# Substitutions in a minibinder against a Rieske (2Fe-2S) protein

The target is a Rieske (2Fe-2S) protein from Hyphomicrobiaceae.

Target sequence: MADSKELHAGALEALPIGAVKTFTSGRREIGVLRLKDGSVHAFRNHCPHKGAPMCAGKLTGTMLPSAPGTLEYGLDGLVLRCPWHGYEFDVRTGRRPFTDSAMSMRVYPVAIRDGEVYVDLSPRKSSNGAKS

Starting binder sequence: NEHNDFIDLRLDQGNDEGVRLAYEFYASAEAARGGDLAAEAEAARLERELRRNIREAGLSEEQQRETFRSLARVKREALQ

Backbone model:
Amino acid sequence: MADSKELHAGALEALPIGAVKTFTSGRREIGVLRLKDGSVHAFRNHCPHKGAPMCAGKLTGTMLPSAPGTLEYGLDGLVLRCPWHGYEFDVRTGRRPFTDSAMSMRVYPVAIRDGEVYVDLSPRKSSNGAKS
Amino acid sequence: NEHNDFIDLRLDQGNDEGVRLAYEFYASAEAARGGDLAAEAEAARLERELRRNIREAGLSEEQQRETFRSLARVKREALQ
């Protein structure tokens, strides 16, 4: 059987910019947050390192690669930092900024329908025209 | 990625120890790829524990086979 699984995460207008809301679907804990640009992102509420609650982390930026002797800060409001060990993850992709590590935070596709937020918890699948 | 798919699978099965072991295994296997011999030994130990955990989880035959197949994909991903 195909396992289609979807979480209803409430009304879009109930999701404040910059705040993270936590939802439960079965045994999964899902964090949902809204960025300054209005986009909504969903992620597993477990840090891939040791399982820390990512919803308790801070949404900040990070230091960009820069020339020796300089400091550049960027990605403000796009990086979620693990509350226990400070691992950083881009909330849009789940990847760690500026590293080739395969360690990533699980992110889930989000759809907005009639002002309501839905999170796609289905198993990962190939999509037409999307990157694998 | 395969690691995150495996974690979701173990979560859906309600196996919290399986989830913990999976996180620790992937971290050790990735460190082993960088040449850390202690991490290589730890990854091997954790894989044995994961396999035992899967066998003892009370899964149907089909679920157990699926879980072992998913673990094999995680291992391949971690070693690349």

All structures and binding outcomes described here are computed predictions, not measurements.

## L11S

Following L11S, predicted affinity decreases relative to the starting design. Binder L11, in the first helix, only grazes target R27, R28 and R44, and the serine mutant has no reliable bound pose. A side chain as short as serine may leave the space beside these arginines poorly filled.

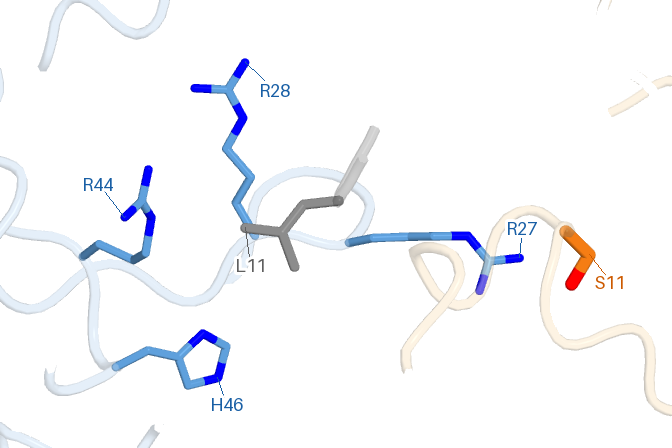
L11S overlaid on the earlier pose near target R27, R28, R44 and H46, with the old side chain gray, the new one orange and target residues blue. Only one of the repeated predictions is pictured each time, with dashes for its possible hydrogen bonds; some don't hold up in repeat predictions, and the text doesn't count them.

## G14R

G14R hurts binding in the model. Binder G14 lies in a loop, just within reach of target R27, and the mutant cannot be placed with confidence. Arginine could repel R27, or the loop may need a backbone shape that glycine adopts most easily.

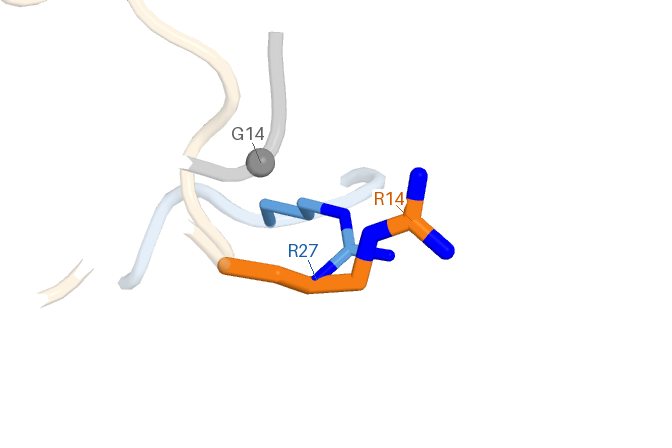
G14R overlaid on the earlier pose near target R27.

## N1K+I7L+Y23D+E30R

Relative to the best design so far, N1K+I7L+Y23D+E30R weakens the predicted association. Before substitution, binder N1 hydrogen-bonds to target S104 and the A102 backbone, and I7 rests against target R44. In the second helix, Y23 lies on target H46 and P48, while E30 hydrogen-bonds to target S101 and the A102 backbone. No dependable pose emerges. Losing the ring and adding positive residues near a basic surface are both plausible causes, but they cannot be separated.

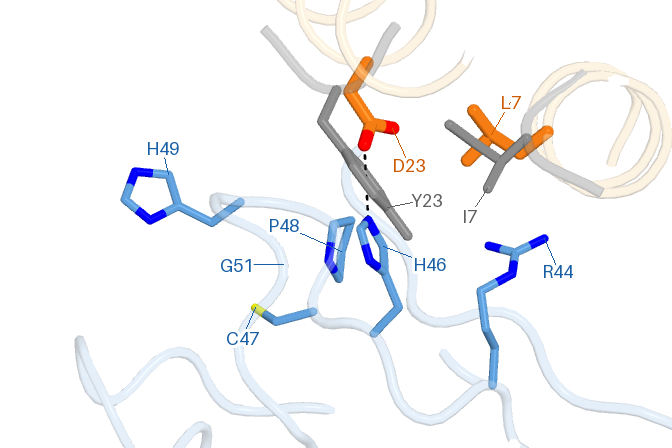
Y23D and I7L with target R44, H46, C47 and P48.

## E2A+I7M+D12S+E30R

The modelled effect of E2A+I7M+D12S+E30R is unfavorable. Binder E2 has no persistent contact, but D12 forms a salt bridge with target R28, which serine cannot do. The set also alters the side chain against target R44 and reverses the charge beside target S101. The pose becomes uncertain, perhaps because so much negative charge is removed at once.

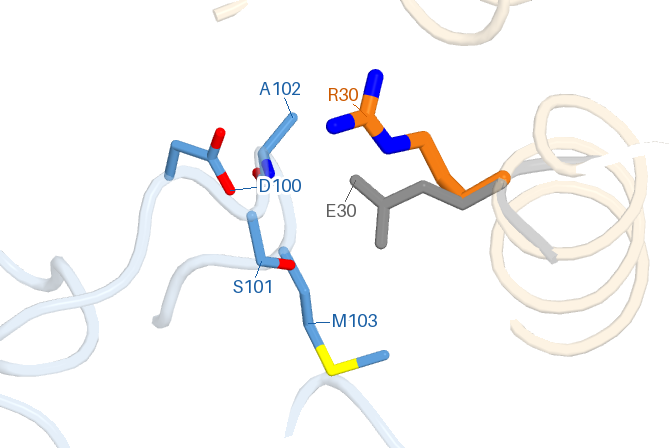
E30R overlaid on the earlier pose near target D100, S101, A102 and M103.

## N4V+D5M+Y23F+Y26I

Taken as a set, N4V+D5M+Y23F+Y26I appears to disfavor predicted binding. Binder N4 hydrogen-bonds to target R44 and S104 and lies against R106, while D5 forms salt bridges with target R106 and R124. Valine and methionine offer neither the amide nor the charge. Y23F keeps a ring, whereas Y26I removes the one on target A102. The mutant has no trustworthy pose, and the loss of polar groups is a likely but untested explanation.

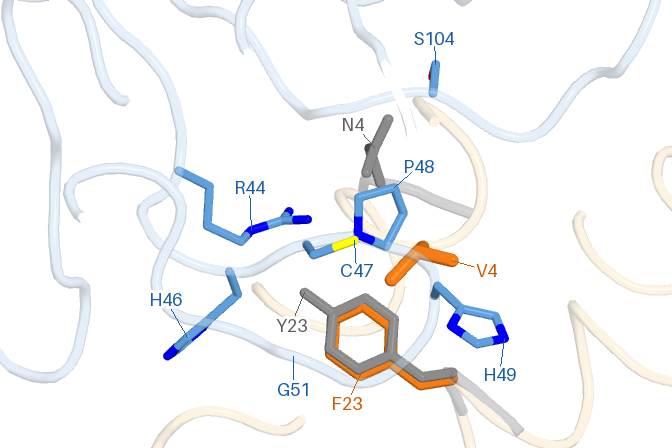
Y23F and N4V overlaid on the earlier pose near target R44, H46, P48 and S104.

## D12T

The D12T mutant is predicted to bind less strongly than the best design so far, which is still the starting sequence. Threonine can hydrogen-bond but cannot reproduce the salt bridge from binder D12 to target R28, and the model finds no convincing placement. Because the substitution is isolated, it suggests that this charge pair helps hold the first helix on the target.

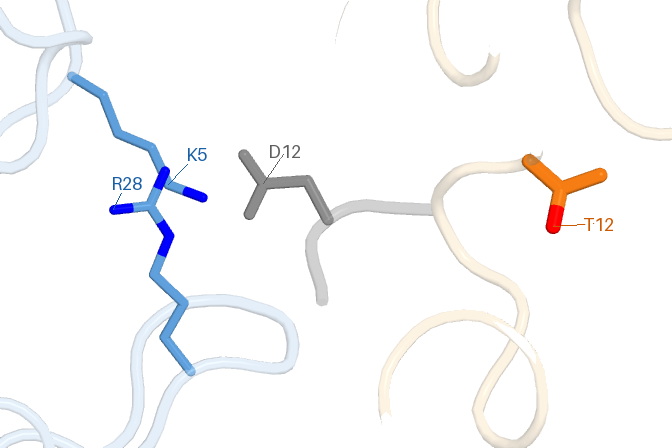
D12T overlaid on the earlier pose near target K5 and R28.

## D8N+G14Y+A27Q+E30Q

Computed affinity falls with D8N+G14Y+A27Q+E30Q. Binder D8 forms salt bridges with target R28, R44 and R106 and hydrogen-bonds to Y108. Asparagine keeps its shape but not its charge, so D8N is a natural suspect for the unresolved pose. However, the mutant also neutralizes E30, replaces the loop glycine and enlarges A27, which has no lasting target contact.

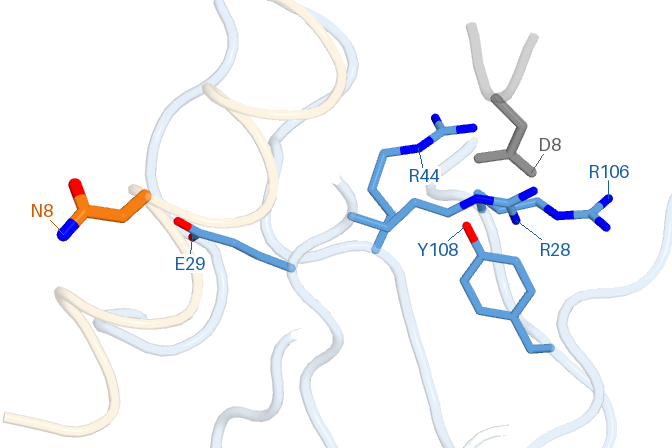
D8N overlaid on the earlier pose near target R28, R44, R106 and Y108.

## N1W+D5Y+D8W+E30T

When modelled, N1W+D5Y+D8W+E30T impairs binding and yields no reliable complex. Large rings replace binder N1 and both aspartates that pair with target R106, and threonine shortens the side chain that reaches target S101. Aromatic rings can stack against arginine, but here they probably cannot make up for the salt bridges and may crowd the site.

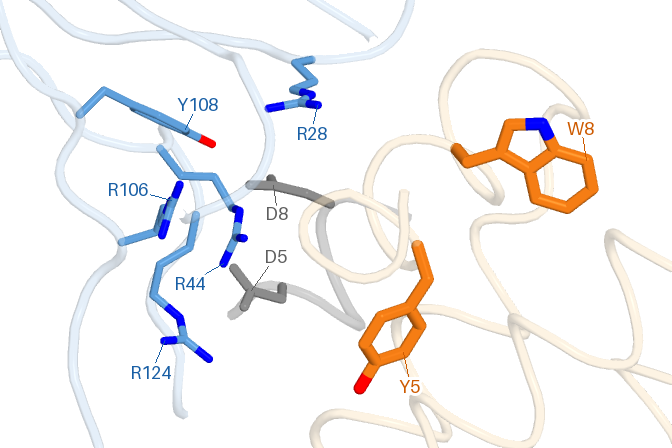
D8W and D5Y overlaid on the earlier pose near target R28, R44, R106, Y108 and R124.

## E2Q+D12G+Y23A+A27R

Compared with the best design so far, E2Q+D12G+Y23A+A27R loosens the predicted association. Binder E2 and A27 have no regular partners, but D12G removes the carboxylate facing target R28, and Y23A removes the ring on target H46 and P48. The binder's position is again undetermined. Each loss could matter, as could the more positive overall charge.

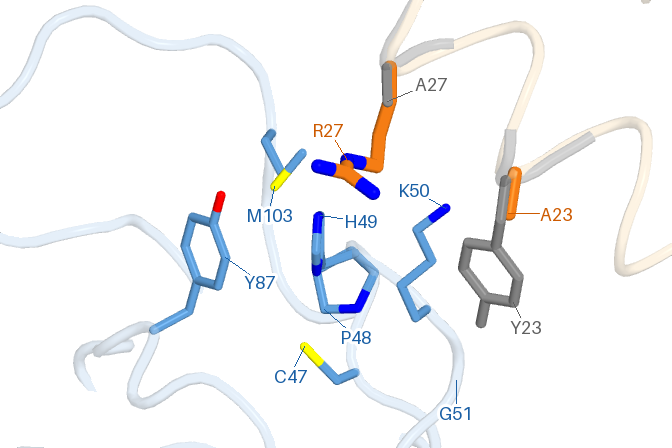
Y23A and A27R overlaid on the earlier pose near target C47, P48, K50 and M103.

## S28A

The modelled effect of S28A is favorable, and this mutant becomes the best design so far. Neither serine nor alanine at binder position 28, in the second helix, touches the target consistently. Elsewhere, binder D5 gains a hydrogen bond to the target R124 backbone, while N4 loses one to target S104. These contacts do not readily explain the gain. Alanine favors helices more than serine does and may steady the fold.

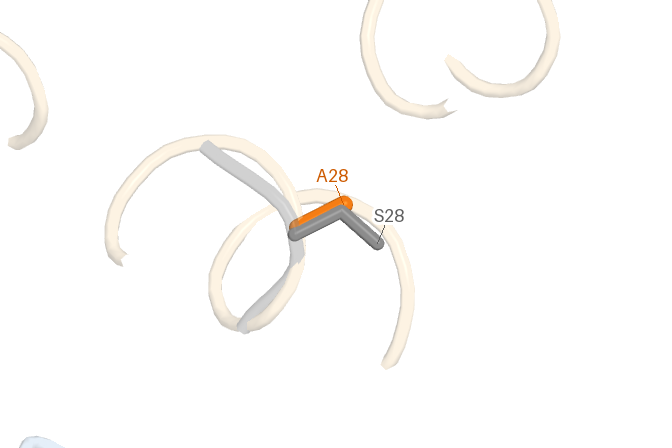
S28A with the old binder overlaid on the new pose and no target residue close enough to be drawn.

## N4Q+I7T+R51I+T67A

Taken together, N4Q+I7T+R51I+T67A appears to disfavor predicted binding strongly. Binder N4 and I7 both engage target R44, the first through hydrogen bonds and the second through packing. Glutamine moves the amide farther out, and threonine offers less nonpolar surface. This may explain why no credible pose remains, although R51 and T67, without steady target contacts in the third and fourth helices, could act through the fold.

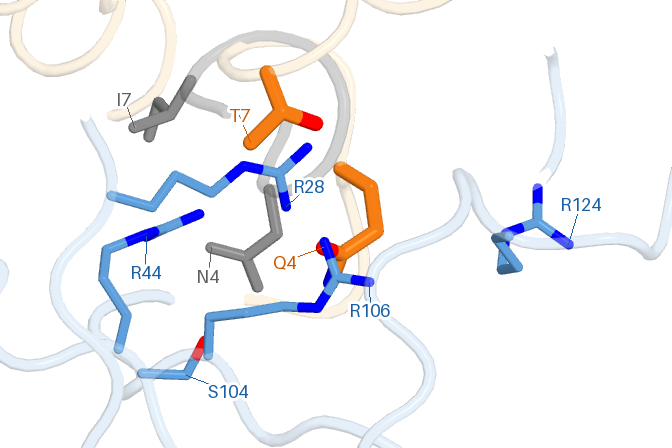
N4Q and I7T overlaid on the earlier pose near target R28, R44, S104 and R106.

## E2D+A22G+Y26F+A72E

The E2D+A22G+Y26F+A72E mutant is expected to bind more strongly than the best design so far, and all four substitutions are carried forward. Binder D2 forms a salt bridge with target R124, where glutamate had no stable partner. F26 keeps the contact with target A102 and adds M103, a nonpolar pair that suits a phenyl ring. Binder positions 22 and 72 still make no sustained contact.

Nearby, binder H3 now packs against target M103 and hydrogen-bonds to the S104 backbone, and N1 gains a hydrogen bond to S104. Binder D5 loses its bond to the target R124 backbone. Both the charge pair and the packing could contribute, but neither is isolated.

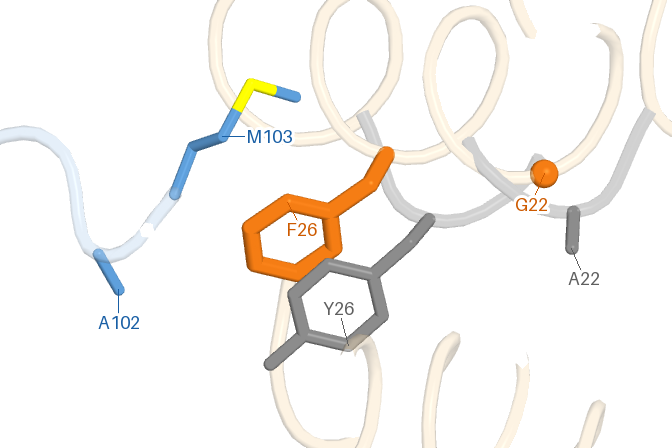
Y26F and A22G with target A102 and M103.

## L11Q

With L11Q, predicted affinity drops sharply relative to the best design so far. In that design, binder L11 packs against target R44, whereas the glutamine mutant has no well-defined pose. Leucine may be covering the nonpolar part of the arginine side chain, a role that a polar amide fills less well in this setting.

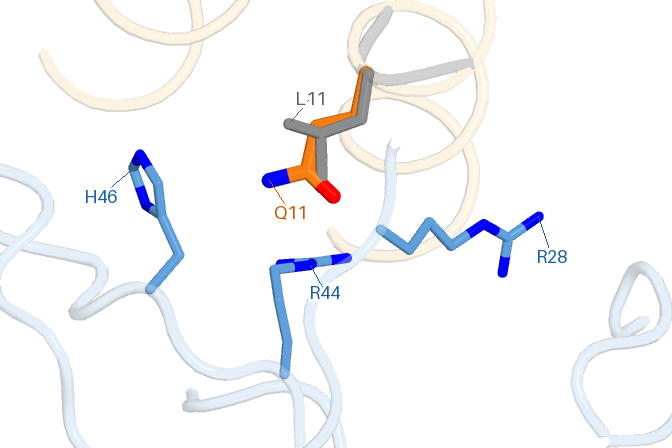
L11Q overlaid on the earlier pose near target R28, R44 and H46.

## H3L+L11Q+A27G+S70D

H3L+L11Q+A27G+S70D helps binding in the model, and the whole set is retained. Binder D70, in the fourth helix, forms a salt bridge with target K125, where serine had no steady contact. L3 gives up the histidine's hydrogen bond to the target S104 backbone and only brushes M103, as position 27 does both before and after substitution. Q11 lightly touches target R27, R28, R44 and H46.

Binder D5 gains packing against target P123 and recovers its bond to the R124 backbone, while N1 loses a hydrogen bond to target S104 and N4 loses one to that residue's backbone. Since L11Q alone is strongly unfavorable in the prediction, its companions evidently offset or alter its effect. The new salt bridge may make packing at position 11 dispensable, but S70D is not tested separately.

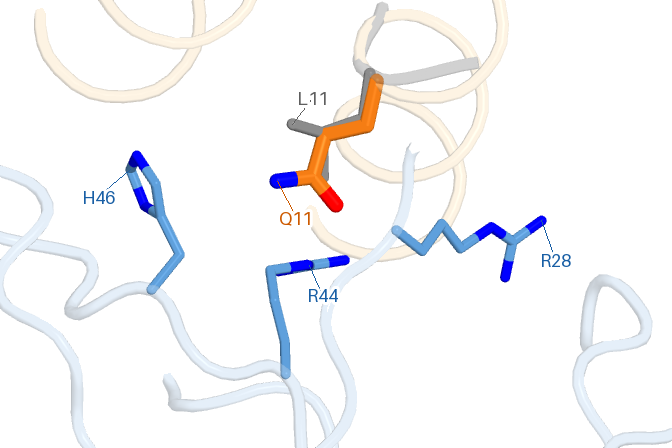
L11Q with target R28, R44 and H46.

## D12N

Relative to the best design so far, D12N greatly weakens the predicted association. Asparagine is nearly the same size as binder D12 but lacks the charge that pairs with target R28, and the model no longer settles on a pose. Together with D12T, this points to a need for the charge itself, beyond shape or hydrogen bonding.

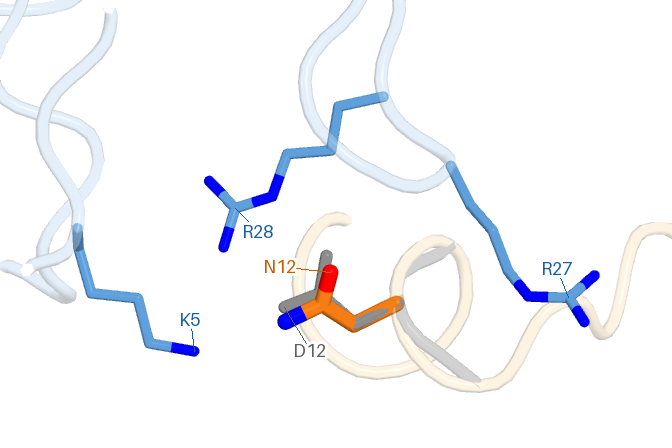
D12N overlaid on the earlier pose near target K5, R27 and R28.

## E30R

The modelled effect of E30R is unfavorable, although the binder keeps a defined pose. Binder E30 rests on target S101 and hydrogen-bonds to it and to the A102 backbone, whereas R30 only packs against A102. Binder N4 also loses a hydrogen bond to target S104, and Y23 and F26 both lose contact with target M103. Glutamate therefore seems to fasten the second helix to this loop, accepting hydrogen bonds as an arginine side chain cannot.

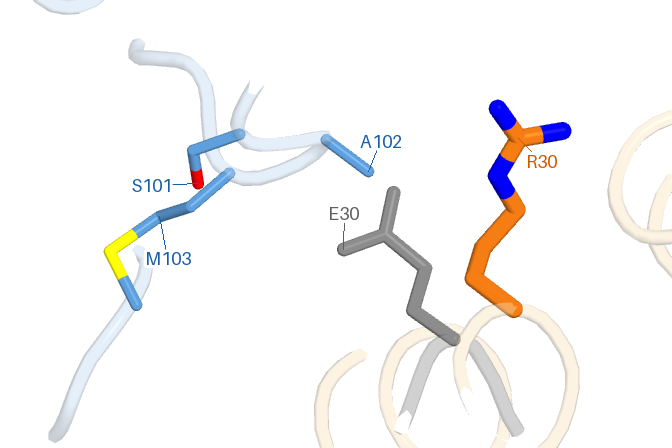
E30R with target S101, A102 and M103.

## The design carrying E2D+H3L+L11Q+A22G+Y26F+A27G+S28A+S70D+A72E

The best design overall combines the three retained sets of substitutions. It is predicted to bind far better than the starting design, with a confidently modelled interface.

Final binder sequence: NDLNDFIDLRQDQGNDEGVRLGYEFFGAAEAARGGDLAAEAEAARLERELRRNIREAGLSEEQQRETFRDLERVKREALQ

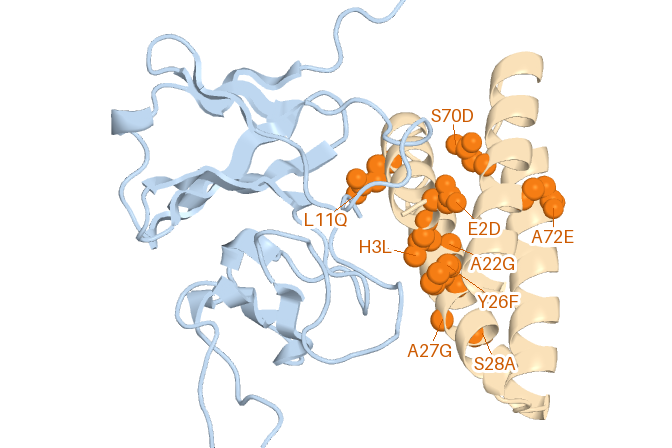
The final complex, with the target pale blue, the binder pale orange and side chains that differ from the start as orange spheres.

## What the predictions favor against this target

The predictions favor an acidic first helix facing the target's arginines. Binder D8 pairs with target R28, R44 and R106, D5 with R106, and D12 with R28. The evidence is most direct for D12, where neutral replacements fail on their own. Binder N4 supplies a short amide for target R44 and S104, and I7 a nonpolar surface against R44, though both are varied only in combinations.

On the second helix, the preferred design places aromatic rings on less polar parts of the target. Binder Y23 covers target H46, P48 and M103 and hydrogen-bonds to R44, while F26 covers A102 and M103. Binder E30 provides a hydrogen-bond acceptor for target S101 and the A102 backbone, and alanine is favored over serine at binder position 28. On the fourth helix, E66 and D70 form salt bridges with target K125, and R73 hydrogen-bonds to its backbone.

The predictions argue against neutralizing the interface aspartates, placing arginine at binder positions 14 or 30, and, less directly, removing the rings at 23 and 26. A polar residue at binder position 11 is disfavored alone, and glutamine is accommodated there only alongside other substitutions.